# A nanobody interface, one candidate at a time

Target, Putative regulatory protein SAMEA3545267_00532: MKLINIGYGNLISSERMISVVSPDAAPIKRMVQDAKDKGTLIDASCGRKTKAVIFTDSGYIVLSALQPETIANRANGKEENSDKIIERKNSDEE

Starting nanobody, numbered sequentially along the chain: QVQLVETGGGLVQAGGSLRLSCAASGSTSNIIFIGWFRQAPGKEREFVATILPPLDTPYYADSVKGRFTISRDNGKNMVYLQMHSLKPEDTAIYYCAAMVLGELGYAYDFEYWGQGTQVTVSS

Co-folded model of the target and the binder:
């Protein structure tokens, strides 16, 4: 299982992600509202503007303030080199 | 690289039923959603229904809840819109559309659209 940071130190299993999309389309906004009403919404945007909506294989929807392309790159392993990079989360502060 | 073809439109009396079909072909493995939209004369295109894999959770516009049912054929790239209790207000061109993961692994909007099928409900 690979965990990726989706902002503010919030971690998600990349293997449980189905897709990452922009929040702008009307069907997506409706899906987010429905998940909120059902209690299956995880808001990891921490009060900032939502930039990405993550659909998971469990039916939970996760909101992130990171761009969809940033999340996709992390899920694909393009943003980390574990041999050289000290683990950190300092971009989540503020 | 995704083609969508709608079938099943036509003329029907108020209170009647129609079933629309959407067949997807081409590079279909990256499709996230297929949904139905409609555009009535002089109005903007509006969302009707979509279905979210893998749980096949349906989502509907309020104007069609309880009258329309969306479903998907597992193993085929077919999405259906079963319409019951049709009203003259349902008269529109019905489009299916697909949101597809791009080459970068994410999507912003419904990118691929069919040519549309006319539904006319007479009073």
């Amino acid at each position: 299982m690979k965990l990726i940071n989706i902002g503010y130190g919030n971690l998600i299993s990349s293997e449980r992600m189905i897709s990452v999309v922009s929040p702008d389309a009307a069907p997506i906004k409706r899906m987010v509202q429905d998940a909120k009403d059902k209690g299956t919404l995880i808001d990891a945007s921490c009060g900032r503007k939502t930039k990405a909506v993550i659909f998971t294989d469990s039916g939970y929807i996760v909101l992130s303030a990171l761009q969809p392309e940033t999340i996709a790159n992390r899920a694909n392993g393009k943003e980390e080199n574990s041999d050289k990079i000290i683990e950190r989360k300092n971009s989540d502060e503020e | 690289q995704v083609q969508l073809v709608e079938t099943g439109g036509g003329l029907v009396q108020a209170g009647g039923s129609l079933r629309l079909s959407c067949a997807a072909s081409g590079s279909t493995s990256n499709i996230i959603f297929i949904g139905w939209f409609r555009q009535a004369p002089g109005k903007e295109r509006e969302f009707v229904a979509t279905i979210l894999p893998p749980l096949d959770t349906p989502y509907y516009a309020d104007s069609v809840k309880g009258r329309f049912t969306i479903s998907r054929d597992n193993g085929k790239n077919m999405v259906y819109l079963q319409m019951h209790s049709l009203k003259p207000e349902d008269t529109a061109i019905y489009y299916c559309a697909a949101m597809v993961l791009g080459e970068l692994g994410y999507a912003y909007d419904f990118e691929y659209w069919g040519q549309g099928t006319q539904v006319t409900v007479s009073s």

Both the structures and the verdicts below come from computation, not from measured binding.

## Y106R + F110M

Against the reference, here the starting design, the predicted effect was negative, so the reference stayed. Both changes fell in CDR3. In the reference, Tyr106 packed on the target's Pro68 and Glu69, and Phe110 packed on its Pro27. The model could not place this candidate reliably on the target, so no new contacts can be read for Arg106 or Met110. Both substitutions gave up an aromatic ring, which may have weakened the packing, but the pair does not show which loss mattered more.

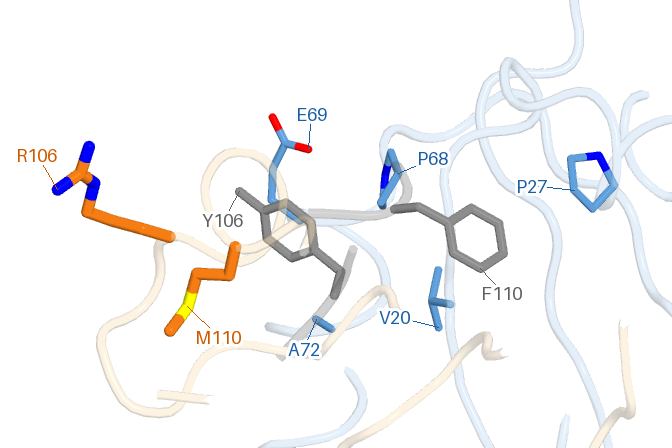
Close-up of Y106R and F110M laid onto the earlier design's pose, near the target's Val20, Pro27, Pro68, Glu69 and Ala72, with old side chains gray, new ones orange and target residues blue. These views use one predicted model apiece and draw its polar contacts as dashes; the description keeps to bonds found in a majority of the models.

## Y59S + Y106S

The predicted effect was again negative, and the starting design remained the reference. Tyr59, in CDR2, had packed on the target's Met31 and Asp34, while Tyr106 covered Pro68 and Glu69. Serine is small and polar, so each change removed most of a side chain that had been in contact. That loss of surface is a likely reason the model found no dependable placement, though the two positions were not separated.

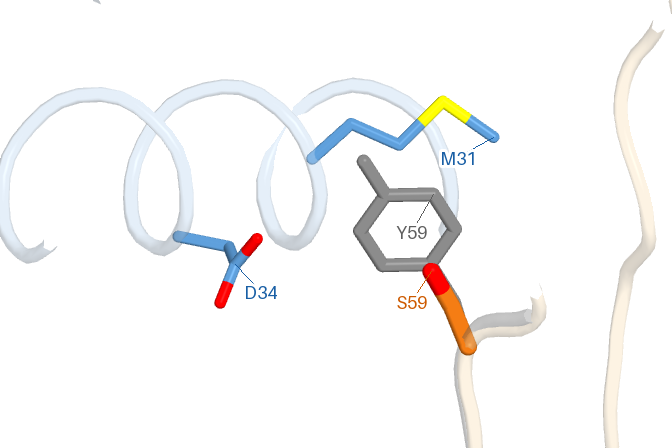
Close-up of Y59S laid onto the earlier design's pose, beside the target's Met31 and Asp34.

## Y106M + Y108P

This CDR3 pair had a negative predicted effect and was not carried forward. Tyr106 had packed on the target's Pro68 and Glu69, and Tyr108 on Ser22 and Pro68. Methionine is still a sizeable nonpolar residue, but it has no ring or hydroxyl; proline is smaller than tyrosine and restricts the backbone. Either change could have disturbed the loop. With no reliable placement for the candidate, the cause remains open.

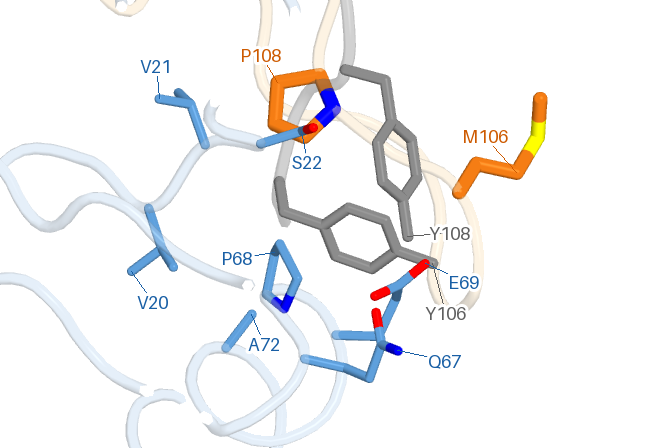
Close-up of Y108P and Y106M, with the target's Val20, Val21, Ser22, Gln67, Pro68, Glu69 and Ala72.

## Y59W + Y106R

The predicted effect was negative, leaving the reference unchanged. At position 59, tryptophan kept an aromatic side chain but a bulkier one, facing the target's Met31 and Asp34. At position 106, arginine replaced the tyrosine that had packed on Pro68 and Glu69. Arginine's positive charge might have been expected to suit Glu69, yet the model gave no trustworthy arrangement. Because both residues changed, this result does not count against tryptophan by itself.

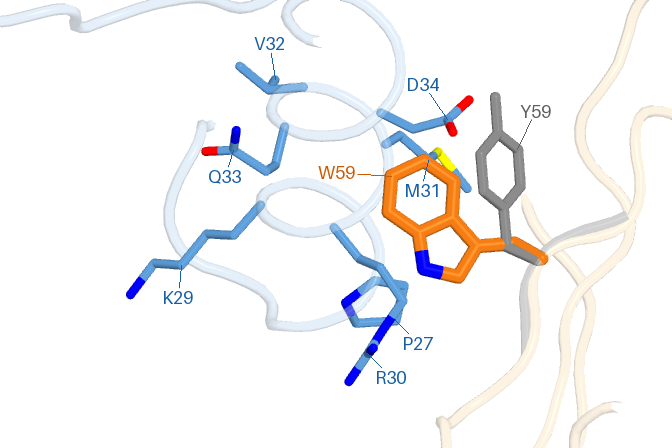
Close-up of Y59W laid onto the earlier design's pose, with the target's Pro27, Lys29, Arg30, Met31, Val32, Gln33 and Asp34.

## Y59N + Y106I

For this candidate too the predicted effect was negative, and the starting design stayed in place. Asparagine is polar and much smaller than the Tyr59 that had packed on the target's Met31 and Asp34. Isoleucine is nonpolar, but lacks the ring with which Tyr106 had covered Pro68 and Glu69. The shared loss of aromatic surface may have contributed. The model did not settle on a binding arrangement, so neither replacement can be judged alone.

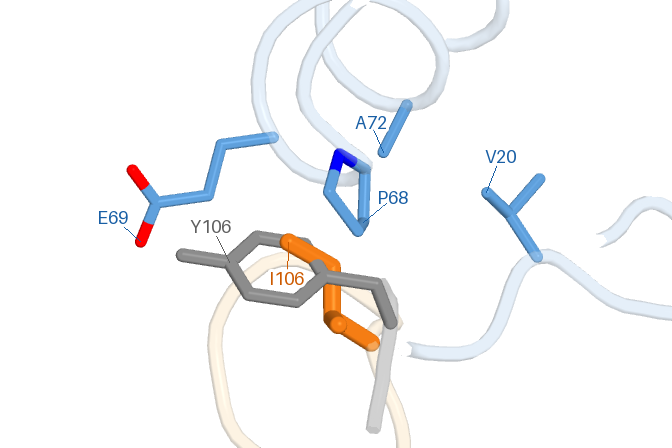
Close-up of Y106I, with the target's Val20, Pro68, Glu69 and Ala72.

## I32H + F33L

The predicted effect was strongly positive, and this candidate became the new reference. Both changes lay in CDR1. Ile32 had packed on the target's Ser19; His32 kept that contact, added a hydrogen bond to Ser19 and also packed on Phe55. Leu33 kept only the Met31 contact of Phe33, giving up Ile28 and Phe55. Elsewhere, the binder's Phe47 gained packing on Ala26, Thr50 on Pro27 and Leu52 on Met31. Histidine's ability to combine polar bonding with ring packing may have helped, but the two changes were not tested apart.

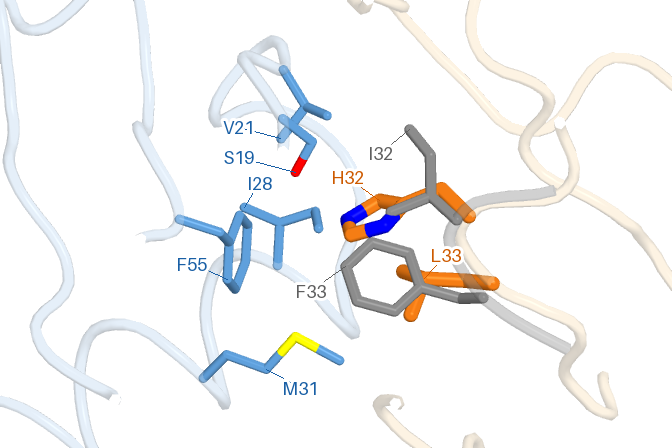
Close-up of I32H and F33L, with the target's Ser19, Val21, Ile28, Met31 and Phe55.

## Y59D + Y106R

Measured against the new reference, the predicted effect was strongly negative, so that reference was kept. Its Tyr59 packed on the target's Arg30, Met31 and Asp34 and hydrogen-bonded to Asp34. Its Tyr106 packed on Val20, Pro68, Glu69 and Ala72 and hydrogen-bonded to Glu69. The candidate had no reliably modelled arrangement in which to find replacements for these contacts. Aspartate is small and negatively charged, so it was probably a poor substitute for a broad tyrosine ring beside Asp34, although Y106R changed at the same time.

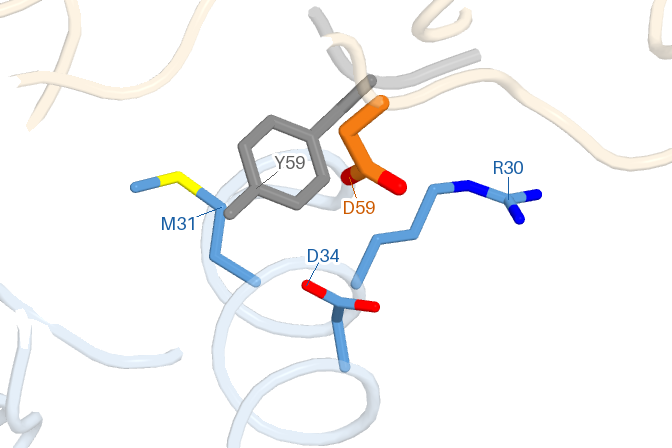
Close-up of Y59D, with the target's Arg30, Met31 and Asp34.

## T50V + L52Y

These two CDR2 changes brought a positive predicted effect and were carried forward into the reference. Val50 packed on the target's Pro27, as Thr50 had, and Tyr52 packed on Met31 and Phe55, as Leu52 had. Around them, His32 gained packing on Val21 but lost it on Ser19, Leu33 gained Ile28, and Pro54 gained Ile18. Tyr59 lost its hydrogen bond to Asp34. Valine removed a polar hydroxyl next to nonpolar Pro27, which may have helped; the contribution of Tyr52 was not isolated.

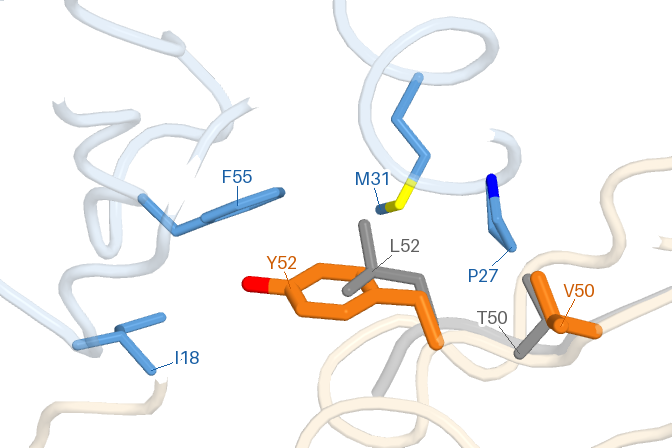
Close-up of L52Y and T50V, with the target's Ile18, Pro27, Met31 and Phe55.

## L101T + G105K + D109P

Here the predicted effect was strongly negative, and the reference did not change. Within CDR3, Leu101 had packed on the target's Ser19, whereas Thr101 only grazed it. Lys105 preserved Gly105's backbone pairing with Val20, packed on Met17 and added side-chain hydrogen bonds to the backbones of Ser14 and Met17. Asp109 had made marginal contact with Ala25, and Pro109 made none that lasted.

Other contacts were lost too: His32 and Met99 no longer packed on Val21, and Tyr106 lost its hydrogen bond to Glu69. These wider losses may have outweighed lysine's new bonds, but the three changes cannot be ranked.

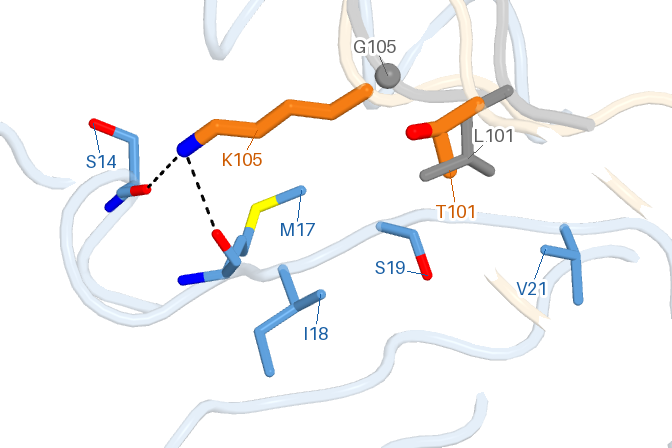
Close-up of G105K and L101T, with the target's Ser14, Met17, Ile18, Ser19 and Val21.

## Y59R + F110E

The predicted effect was strongly negative, and the candidate was set aside. Tyr59 had packed on the target's Arg30, Met31 and Asp34; Phe110, in CDR3, had packed on Ala25 and Pro27. Glutamate put a charge where the ring had met those two nonpolar residues, a plausible source of trouble. Arginine also replaced an aromatic contact, and the model gave no reliable position for either new side chain, so the blame cannot be divided.

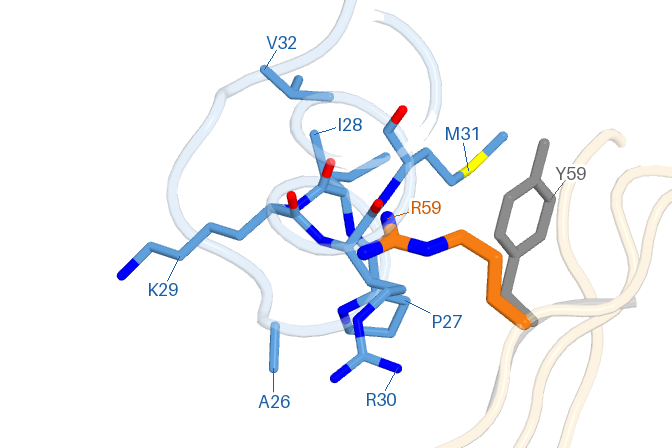
Close-up of Y59R laid onto the earlier design's pose, with the target's Ala26, Pro27, Ile28, Lys29, Arg30, Met31 and Val32.

## Y59I + L104E

The predicted effect was negative, so the same reference went forward. Ile59 still packed on the target's Arg30 and Met31 but lost Asp34. In CDR3, Glu104 kept the backbone hydrogen bond to Asn76 that Leu104 had made. It exchanged packing on Asn76 for packing on Lys78 and a salt bridge with it. Tyr108 lost its side-chain hydrogen bond to the backbone of Glu69. The opposite charges of Glu104 and Lys78 were a sensible match, but apparently did not compensate for the rest of the candidate's changes.

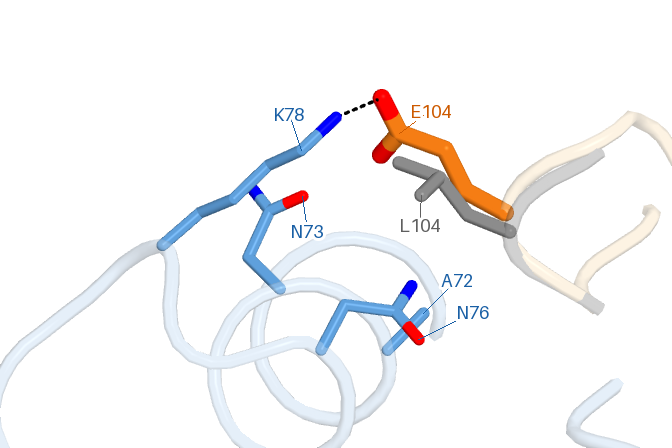
Close-up of L104E, with the target's Ala72, Asn73, Asn76 and Lys78.

## L104V + A107R

This CDR3 pair produced a strongly negative predicted effect, and the reference was retained. Leu104 had packed on the target's Asn76 and made a backbone hydrogen bond to it. Ala107 had paired backbone to backbone with Val20 and Ser22. Valine is only a little smaller than leucine, while arginine is far larger than alanine and charged. Crowding at position 107 is therefore a reasonable suspicion, not a demonstrated cause, since the model could not dock the candidate dependably.

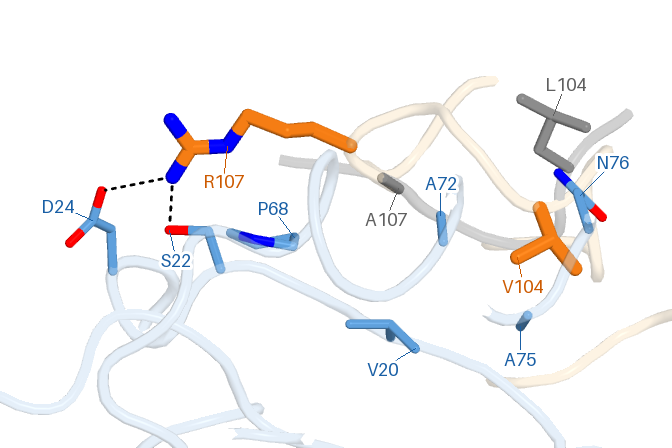
Close-up of L104V and A107R, with the target's Val20, Ser22, Asp24, Pro68, Ala72, Ala75 and Asn76.

## T57R + P58T + G102S

The predicted effect was positive, making this candidate the new reference. Thr57 and Pro58 in CDR2, and Gly102 in CDR3, had no lasting contact with the target. Afterwards Arg57 merely brushed Gly59, while Thr58 and Ser102 still touched nothing consistently. The one clear gain was elsewhere: Tyr108 formed a hydrogen bond to Gln67. The contacts at the changed positions do not explain the improvement.

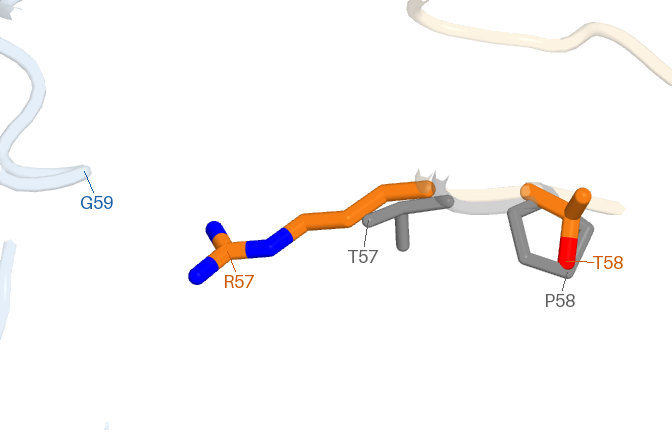
Close-up of T57R and P58T, with the target's Gly59.

## H32F + Y52L

The predicted effect was neutral, and the reference was left as it was. Phe32 lost His32's hydrogen bond to the target's Ser19 but packed on Ser19 as well as Val21 and Phe55. Leu52 kept Tyr52's packing on Met31 and Phe55. Nearby, Val50 gained Met31 and Tyr59 regained a hydrogen bond to Asp34, while Leu33 lost Ile28. Phenylalanine's nonpolar ring may have offset the missing hydrogen bond, although compensation between the two changes is also possible.

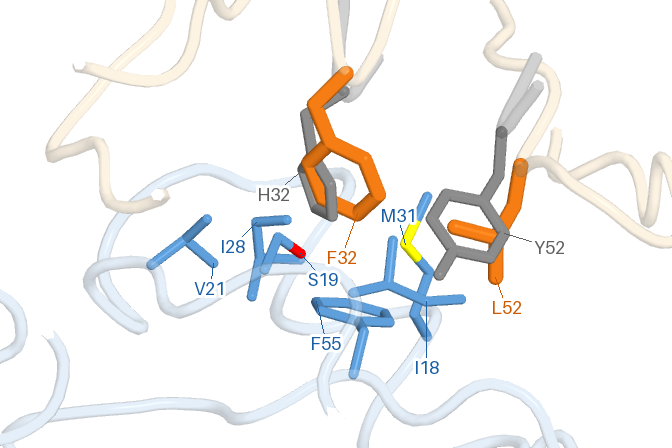
Close-up of H32F and Y52L, with the target's Ile18, Ser19, Val21, Ile28, Met31 and Phe55.

## P54Y + Y59F + Y106W

Once more the predicted effect was neutral, and the reference stayed. Tyr54 kept Pro54's packing on the target's Ile18 and added Asp57. Phe59 packed on Arg30, Met31 and Asp34 just as Tyr59 had. Trp106 still covered Val20, Pro68, Glu69 and Ala72 but lost the hydrogen bond to Glu69, and Tyr108 lost its bond to the backbone of Glu69. Keeping aromatic rings at 59 and 106 may have preserved enough packing to balance those losses.

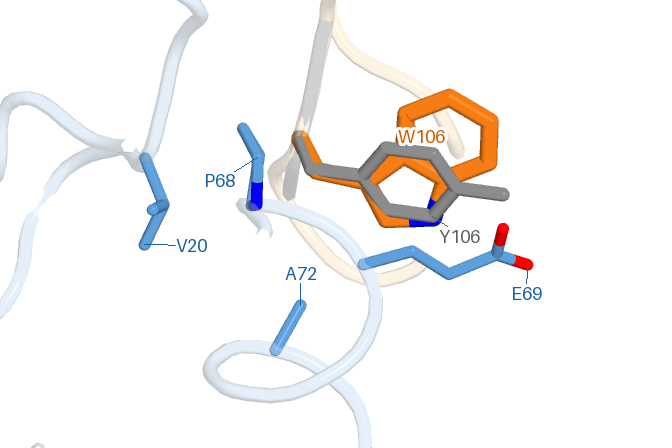
Close-up of Y106W, with the target's Val20, Pro68, Glu69 and Ala72.

## Y52L + D56G + E111N

The predicted effect was negative, and the candidate was not adopted. Leu52 packed only on the target's Phe55, losing the Met31 contact that Tyr52 had made. Positions 56 and 111 had no steady contact before or after. His32 gained packing on Ser19, and Leu55 gained Ile18. Leucine's smaller surface may have contributed, but the neutral result of H32F + Y52L cautions against blaming it alone.

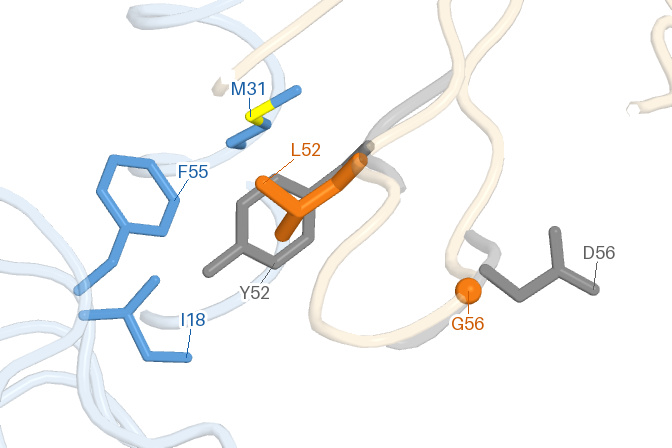
Close-up of Y52L and D56G, with the target's Ile18, Met31 and Phe55.

## The resulting design and its lessons

The overall best was the reference carrying I32H, F33L, T50V, L52Y, T57R, P58T and G102S. Relative to the start, its predicted effect was strongly positive.

Final nanobody: QVQLVETGGGLVQAGGSLRLSCAASGSTSNIHLIGWFRQAPGKEREFVAVIYPPLDRTYYADSVKGRFTISRDNGKNMVYLQMHSLKPEDTAIYYCAAMVLSELGYAYDFEYWGQGTQVTVSS

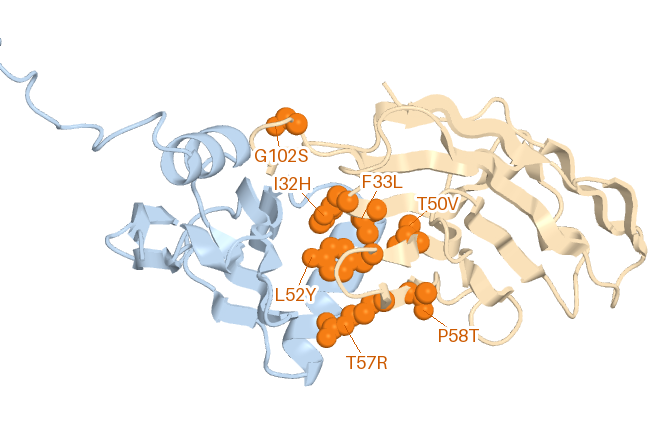
The whole final complex, with the target pale blue, the binder pale orange and the side chains that differ from the start shown as orange spheres.

For this target, the predictions favor a largely nonpolar and aromatic surface with a few well-placed polar bonds. On the binder, Phe37, Phe47 and Val50 meet the target's Pro27, and Phe110 meets Ala25 and Pro27. Nonpolar side chains fit there; a charge at 110 is best avoided, though F110E was tested only alongside Y59R.

Positions 59 and 106 appear to want aromatic residues. Tyrosine served at both, and phenylalanine at 59 with tryptophan at 106 was tolerated in one combined candidate. Small, charged or non-aromatic replacements appeared only in losing combinations, so their separate costs are unknown.

In CDR1, a ring at 32 suits the target's Ser19, Val21 and Phe55, and histidine can add a hydrogen bond. Leu33 contributes packing on Ile28 and Met31. At 52, tyrosine is a reasonable choice for Met31 and Phe55, but the evidence against leucine is mixed.

In CDR3, the backbone pairing of Gly105 and Ala107 with the target's strand region is worth protecting, and a bulky charged residue at 107 looks risky. Leu101 and Leu104 are sensible to keep, with the caution that their replacements were never tested alone. Finally, the gain from T57R + P58T + G102S shows that a predicted improvement can arise without an obvious new contact at the changed residues.